# Reshaping a nanobody against barley translationally-controlled tumor protein

The target is the translationally-controlled tumor protein homolog of *Hordeum vulgare*: MLVYQDKLSGDELLSDSFPYRELENGVLWEVDGHWVVQGAVDVDIGANPSAEGGGEDEGVDDQAVKVVDIVDTFRLQEQPAFDKKQFIAYIKRYIKNLTAKLEGEELDAFKKNVESATKYLLSKLKDLQFFVGESMHDDGSVVFAYYREGAADPTFLYFAHGLKEVKC

The starting binder is a nanobody: EVQLVESGGGLVKPGGSLRLSCAASGFTLDDYLLAWFRQAPGKEREFVSAIFWFGSTRYADSVKGRFTISRDNAKNSLYLQMNSLRAEDTAVYYCAAGEFSIDAGDIDYWGQGTLVTVSS

Here is the predicted structure of the unmutated complex.
Amino acid sequence: MLVYQDKLSGDELLSDSFPYRELENGVLWEVDGHWVVQGAVDVDIGANPSAEGGGEDEGVDDQAVKVVDIVDTFRLQEQPAFDKKQFIAYIKRYIKNLTAKLEGEELDAFKKNVESATKYLLSKLKDLQFFVGESMHDDGSVVFAYYREGAADPTFLYFAHGLKEVKC
Amino acid sequence: EVQLVESGGGLVKPGGSLRLSCAASGFTLDDYLLAWFRQAPGKEREFVSAIFWFGSTRYADSVKGRFTISRDNAKNSLYLQMNSLRAEDTAVYYCAAGEFSIDAGDIDYWGQGTLVTVSS
């Protein structure tokens, strides 16, 4: 199992249980999340979802908590939405901090492509949700999320070069 | 307040060199993308070169290999070294400062421009 840690905070932000797609020449990873029921023993089915028409009575449904799997798994902490000025201030600081941690070809690729990735995120800015890792480290990476047109589940965006692969 | 003042323009023969300067005030170089744009008579303003706050540089294809952008933190100044000048380099050159993008629409501050004329 591979875990992806934030190079800036050390928080775990993703794992290979969540497949990714590359965007912006590999600078961004795009990952689909899903709404799931938190912590429920879904097999006490047994207890008979069929008799209730596959429905639990309303009281049981009222106690089920739905969470996004990525947010729950990595204990991501939602932050207030950024306006354009706040986002630009964040991204300038993030780029400076991350370039200080990168070297070699990875640094070169990041510096070459980060402008286009920033424009991509800005194009979605008003539709983005913002998350930080569990520690809420001041300089930690922000993970972004949005809903694709018509989607019931959110899609997450990561700066790929901000992630350190750790074998568990 | 951010202010950008260009200097160093003038008349130069083809094949010659010229160094443009831009004095900046009201910000640190680390906080801004700095760029040169130019506008030839009757043409749209076009990108020439940029230097980002994280050290990356960009060049338009038409000037790559001939022009070099640089900055001097001690003098809070941006420079453009122009070598192997050609008649098509004749334009008013503008110093520019922005937050994140070399697109002209994303530039926050412009200088007044300095004329470069490349002629026999």
């Amino acid at each position: 199992m591979l875990v992806y840690q934030d190079k800036l905070s050390g928080d775990e932000l993703l794992s290979d249980s969540f497949p990714y797609r590359e965007l912006e020449n590999g600078v961004l990873w795009e990952v689909d999340g899903h709404w799931v029921v938190q912590g429920a023993v879904d097999v006490d089915i047994g207890a008979n979802p069929s008799a209730e028409g596959g429905g639990e009575d309303e009281g049981v449904d009222d106690q089920a908590v739905k969470v996004v799997d990525i947010v729950d798994t990595f204990r991501l902490q939602e932050q207030p939405a950024f306006d354009k000025k706040q986002f630009i201030a964040y991204i300038k600081r993030y780029i400076k901090n991350l370039t200080a941690k990168l070297e070699g070809e990875e640094l070169d690729a990041f510096k070459k492509n980060v402008e286009s990735a920033t424009k991509y995120l800005l194009s979605k800015l008003k539709d983005l949700q913002f998350f930080v890792g569990e520690s809420m480290h001041d300089d930690g990476s922000v993970v972004f999320a949005y809903y694709r047109e018509g989607a019931a589940d959110p899609t997450f965006l990561y700066f790929a070069h901000g992630l350190k692969e750790v074998k568990c | 307040e951010v202010q950008l003042v260009e200097s160093g323009g003038g008349l130069v023969k083809p094949g010659g060199s010229l160094r443009l300067s831009c004095a900046a005030s009201g910000f640190t170089l680390d906080d801004y993308l700095l760029a040169w744009f130019r506008q030839a008579p009757g043409k749209e303003r076009e990108f020439v070169s940029a230097i980002f706050w994280f050290g990356s540089t960009r060049y338009a294809d038409s000037v790559k290999g001939r022009f070099t952008i640089s900055r001097d933190n001690a003098k809070n100044s941006l420079y453009l070294q122009m070598n192997s000048l050609r008649a098509e380099d004749t334009a008013v050159y503008y110093c520019a400062a922005g937050e994140f993008s070399i697109d002209a629409g994303d530039i926050d501050y412009w200088g007044q421009g300095t004329l470069v004329t490349v002629s026999s």

The site is helical, mixing the target's Lys92, Lys96, Lys111, Lys112 and Lys119 with acidic Glu115 and hydrophobic Ile88, Ile95, Val114 and Leu122. Numbering runs sequentially along each chain, without an antibody scheme. All structures and binding effects here, however plausible, are computed rather than measured. Each design modifies the incumbent, the best binder so far.

## Tyrosine in place of Ser56

The binder's Ser56 rests against target Lys111. Is tyrosine likely to make the binder stickier? Yes, slightly, by prediction, and this design becomes the incumbent.

The ring reaches target Lys111 and Lys112, plausibly covering their hydrocarbon stems, although binder Ser101 loses its hydrogen bond to target Lys119.

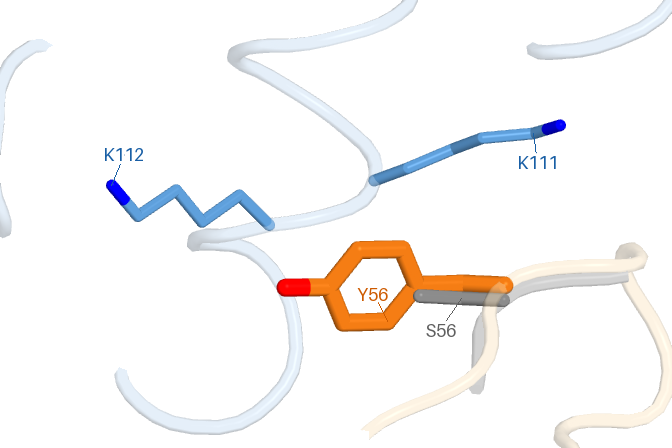
Tyrosine (orange) in place of Ser56 (gray), beside target Lys111 and Lys112 (blue). Throughout, dashed lines are the polar contacts of just the one model drawn; a bond that most other predictions lack is treated as absent in the text.

## Aspartate in place of Phe54

The binder's Phe54 nestles among target Ile95, Thr99, Lys111 and Val114. What would you anticipate from aspartate? A large decline in predicted binding.

Aspartate forms a salt bridge with target Lys111, apparently poor compensation for uncovering a hydrophobic patch.

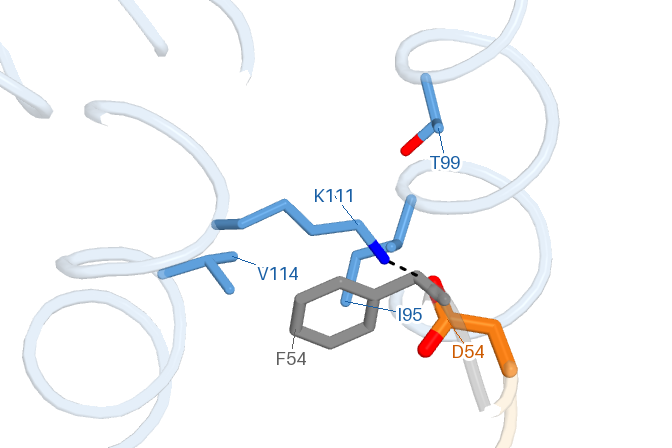
Aspartate in place of Phe54, with target Ile95, Thr99, Lys111 and Val114.

## Glutamate in place of Trp53, tryptophan in place of Phe54

Next to Phe54 and its patch, the binder's Trp53 touches target Lys92 and Ile95 and hydrogen-bonds to that lysine's backbone. Is this pair worth synthesizing for tighter binding? Probably not; modelled binding looks unchanged.

Glutamate pairs with target Lys92 and tryptophan covers most of the patch, but binder Arg58 and Glu99 lose salt bridges. Gains and losses may cancel.

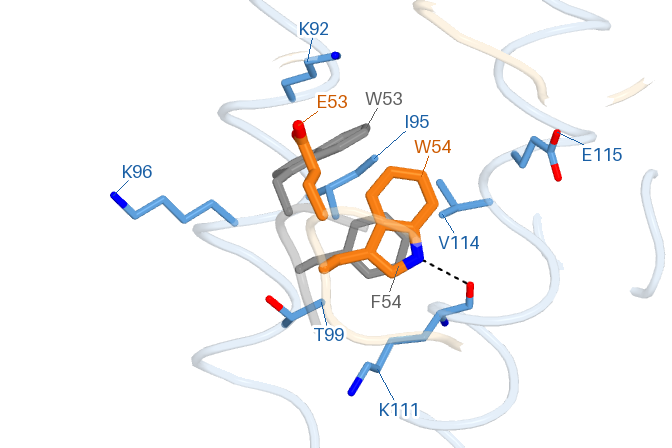
Glutamate and tryptophan in place of Trp53 and Phe54, with target Lys92, Ile95 and Lys111.

## Aspartate in place of Tyr56

The binder's Tyr56 lies along target Lys111 and Lys112. Does aspartate gain or lose affinity? It loses affinity in the prediction.

It touches only target Lys111 and forms no salt bridge, suggesting that reach matters more here than opposite charge.

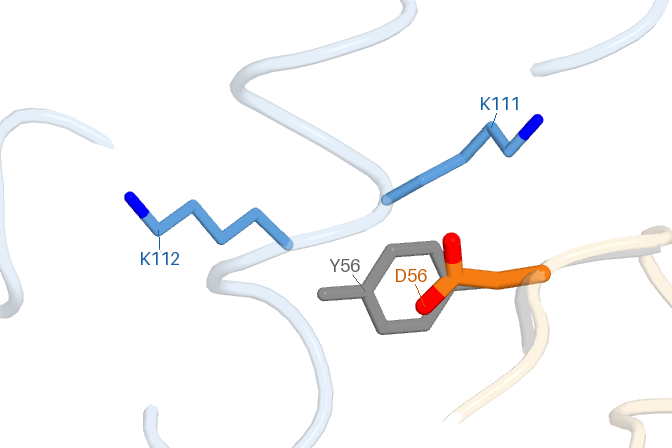
Aspartate in place of Tyr56, beside target Lys111 and Lys112.

## Glutamine in place of Tyr56, serine in place of Phe100

The binder's Tyr56 covers two lysines, while its Phe100 meets target Ile88, Lys119 and Leu122. Is this design worth pursuing? No, it is predicted to bind far worse.

The binder cannot be placed reliably. Removing two rings may cost too much buried surface, but neither replacement can be blamed alone.

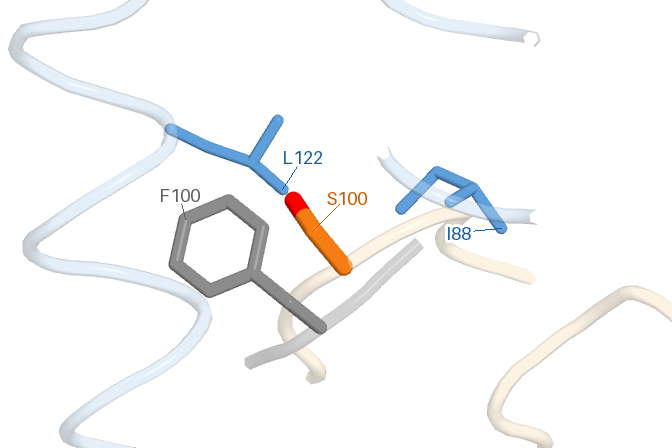
Serine in place of Phe100 near target Ile88 and Leu122, with the old binder overlaid on the new pose.

## Asparagine in place of Ser101

The binder's Ser101 hydrogen-bonds to target Glu115. Would asparagine make the binder better? Probably not; computed binding looks worse.

Asparagine leans on target Glu115 and Lys119 without that bond, and binder Trp53 loses touch with target Ile95. A small hydroxyl seems to fit better.

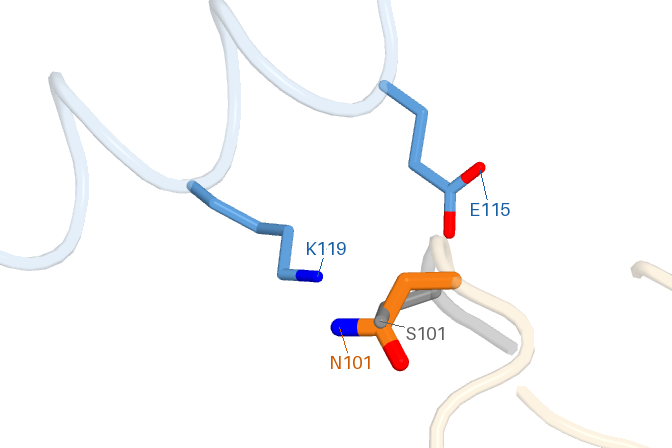
Asparagine in place of Ser101, beside target Glu115 and Lys119.

## Glutamine in place of Tyr56

The binder's Tyr56 spans target Lys111 and Lys112. Is glutamine alone likely to make the binder stickier? No, it is expected to be slightly less sticky.

Contact with target Lys112 disappears, which may explain the dip. So mild a loss implicates serine at binder position 100 in the earlier collapse.

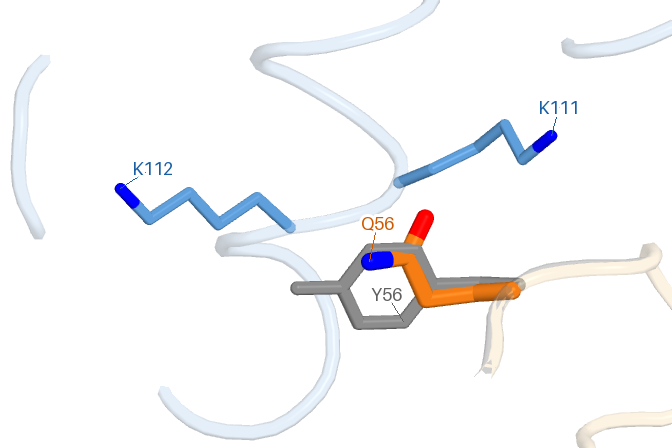
Glutamine in place of Tyr56, beside target Lys111 and Lys112.

## Lysine in place of Ser101, histidine in place of Ile102

Both original binder residues hydrogen-bond to target Glu115, the isoleucine through its backbone. What would you anticipate from replacing them? A steep predicted decline.

No trustworthy arrangement emerges. Perhaps the new side chains crowd the loop, or target Lys119 repels the added lysine.

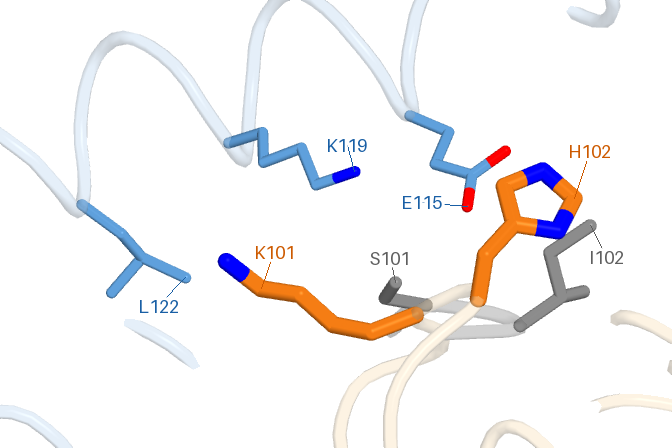
Lysine and histidine in place of Ser101 and Ile102, with target Glu115, Lys119 and Leu122.

## Tyrosine in place of Trp53, proline in place of Ile102

The binder's Trp53 contacts target Lys92 and Ile95, and its Ile102 backbone bonds to target Glu115. Is this pair worth synthesizing? No, predicted binding is worse.

Tyrosine keeps the hydrogen bond to target Lys92 but leaves Ile95. Proline touches target Glu115 but has no amide hydrogen to donate. Either loss could matter.

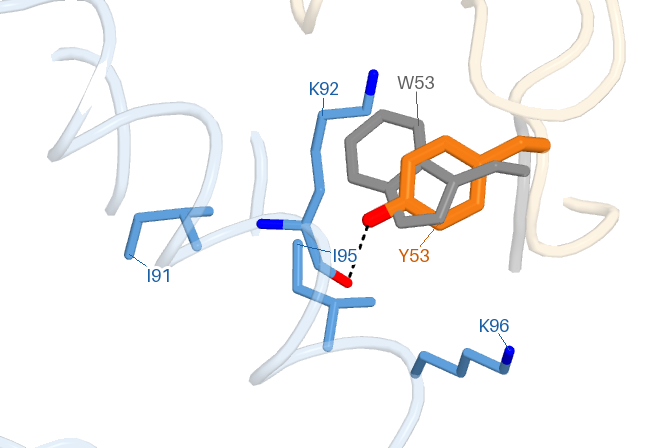
Tyrosine in place of Trp53, near target Lys92, Ile95 and Lys96.

## Phenylalanine in place of Trp53, leucine in place of Tyr56

The binder's Trp53 sits against target Lys92 and Ile95, its Tyr56 against target Lys111 and Lys112. Does this design gain or lose affinity? It loses a great deal of predicted affinity.

The modelled complex is too uncertain for contacts to explain why.

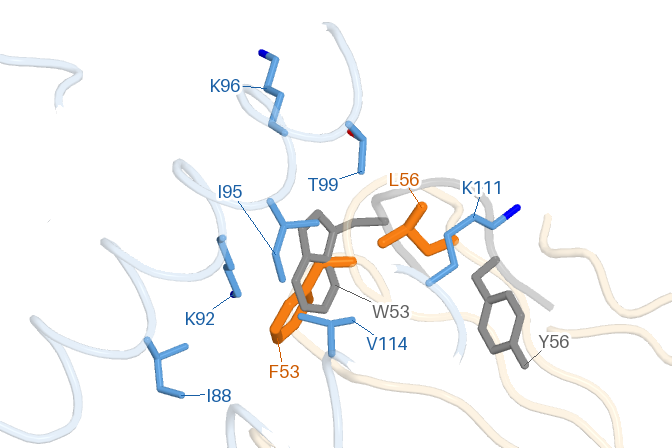
Phenylalanine and leucine in place of Trp53 and Tyr56, with target Lys92, Ile95 and Lys111.

## Phenylalanine in place of Trp53

The binder's Trp53 offers target Lys92 both a ring and a hydrogen bond. Is phenylalanine alone worth pursuing? Yes, it is predicted to bind better and becomes the incumbent.

The bond goes, but the smaller ring touches target Lys92, Ile95 and now Lys96, suggesting a snugger fit. The preceding loss therefore probably arises from leucine or the combination.

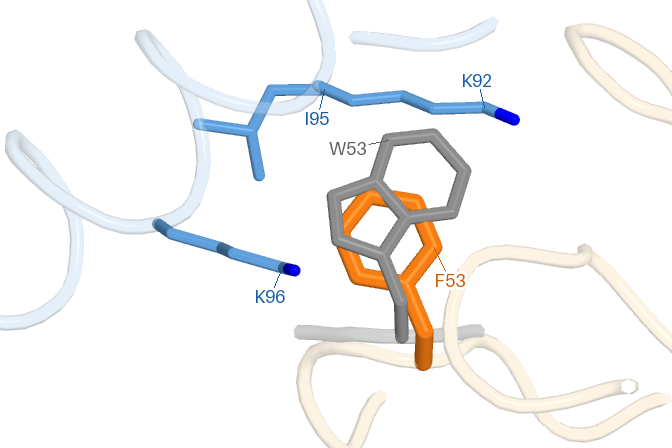
Phenylalanine in place of Trp53, beside target Lys92, Ile95 and Lys96.

## Glutamate in place of Phe53, aspartate in place of Tyr56

These binder rings cover target Lys92, Ile95, Lys96, Lys111 and Lys112. Would two acids make the binder better? Probably not; the prediction is far worse.

Aspartate forms a salt bridge with target Lys111, but glutamate only grazes target Lys92 and Ile95. Charge again seems a poor substitute for packing.

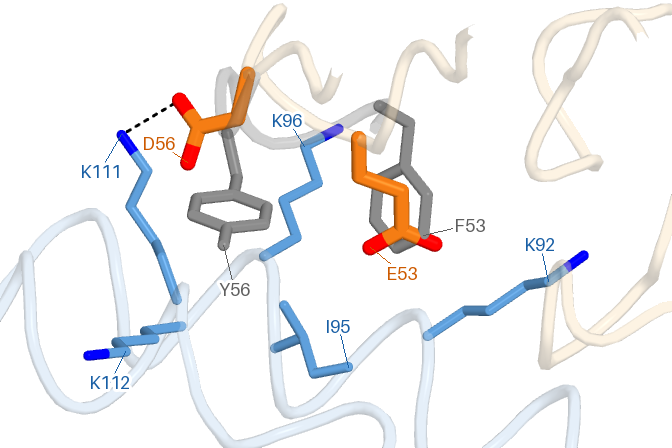
Glutamate and aspartate in place of Phe53 and Tyr56, with target Lys92, Ile95 and Lys111.

## Valine in place of Leu33, tyrosine in place of Phe54

The binder's Leu33 touches target Glu115, and its Phe54 meets target Ile95, Lys111 and Val114. Is this pair likely to be stickier? No, predicted binding is about the same.

Tyrosine preserves the ring's contacts, while valine makes no lasting contact. Both replacements could be neutral, or they could offset each other.

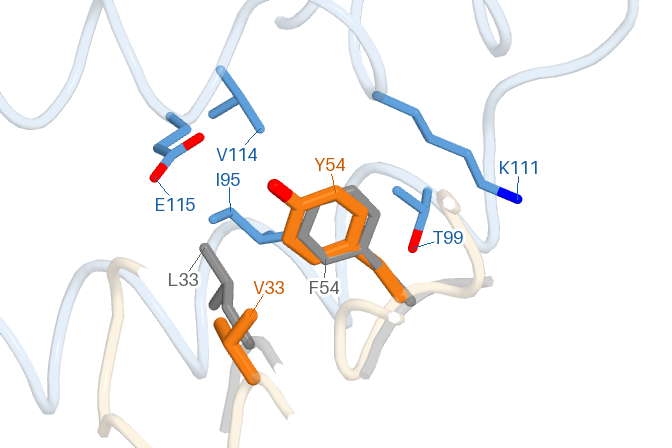
Valine and tyrosine in place of Leu33 and Phe54, with target Ile95, Lys111 and Glu115.

## Serine in place of Asp103

The binder's Asp103 pairs with target Lys119 but lies near like-charged target Glu115. What would you anticipate from serine? A large decline in computed binding.

No dependable pose remains, suggesting that the salt bridge outweighs any repulsion.

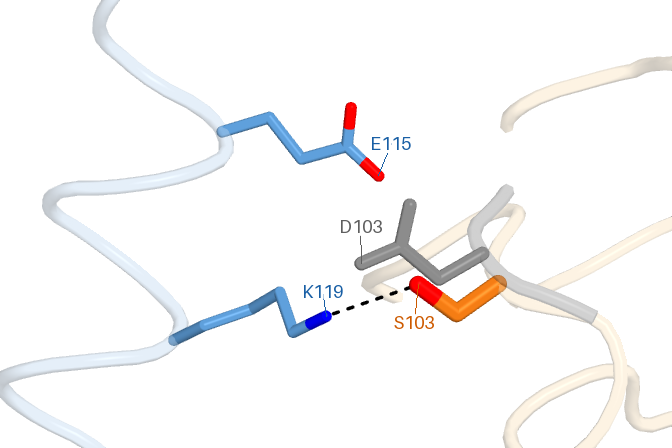
Serine in place of Asp103, near target Glu115 and Lys119.

## Methionine in place of Tyr32, tyrosine in place of Phe54

The binder's Tyr32 has no stable target contact, while its Phe54 covers target Ile95, Lys111 and Val114. Is this design worth synthesizing? Likely yes; predicted binding improves, making it the incumbent.

Tyrosine retains those contacts, methionine brushes target Lys92, and binder Asp31 switches its salt bridge from target Lys96 to Lys92. A subtle loop adjustment may help, but neither replacement is tested alone.

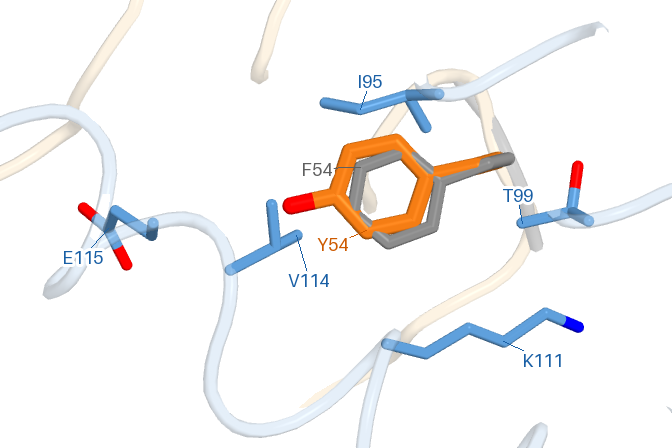
Tyrosine in place of Phe54, with target Ile95, Lys111 and Val114.

## Tyrosine in place of Phe53

The binder's Phe53 lies across target Lys92, Ile95 and Lys96. Does tyrosine gain or lose affinity? Neither; predicted affinity is essentially unchanged, and the incumbent stays.

The ring keeps both lysines but leaves target Ile95, while binder Glu99 gains packing against target Lys92, possibly an even trade.

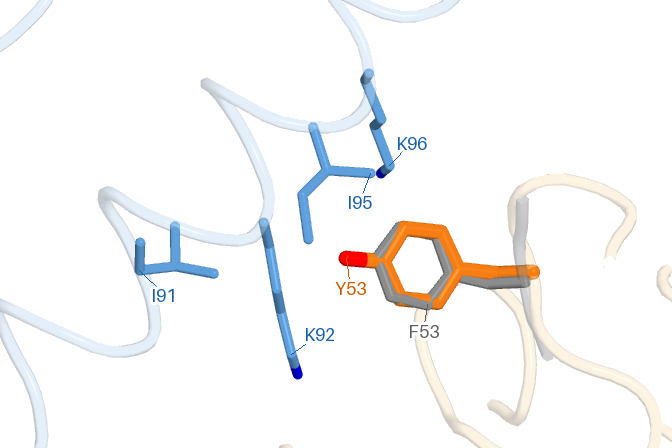
Tyrosine in place of Phe53, beside target Lys92, Ile95 and Lys96.

## What this target wants

The best design, predicted to bind far better than the start, is: EVQLVESGGGLVKPGGSLRLSCAASGFTLDDMLLAWFRQAPGKEREFVSAIFFYGYTRYADSVKGRFTISRDNAKNSLYLQMNSLRAEDTAVYYCAAGEFSIDAGDIDYWGQGTLVTVSS

It carries methionine in place of Tyr32, phenylalanine in place of Trp53, and tyrosines in place of Phe54 and Ser56.

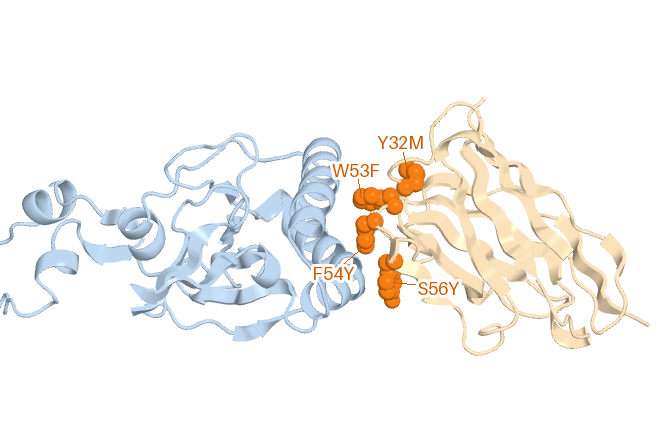
The final complex, with the target pale blue, the binder pale orange and side chains that differ from the start as orange spheres.

The predictions favor aromatic rings over the target's hydrophobic residues and lysine stems: phenylalanine or tyrosine at binder positions 53 and 54, tyrosine at 56 and probably phenylalanine at 100. They also favor keeping the binder's polar anchors, with Ser101 and the Ile102 backbone bonding to target Glu115, and Asp103 pairing with target Lys119.

They discourage enlarging binder Ser101, removing the charge of its Asp103, or trading its rings for acids merely because lysines are nearby.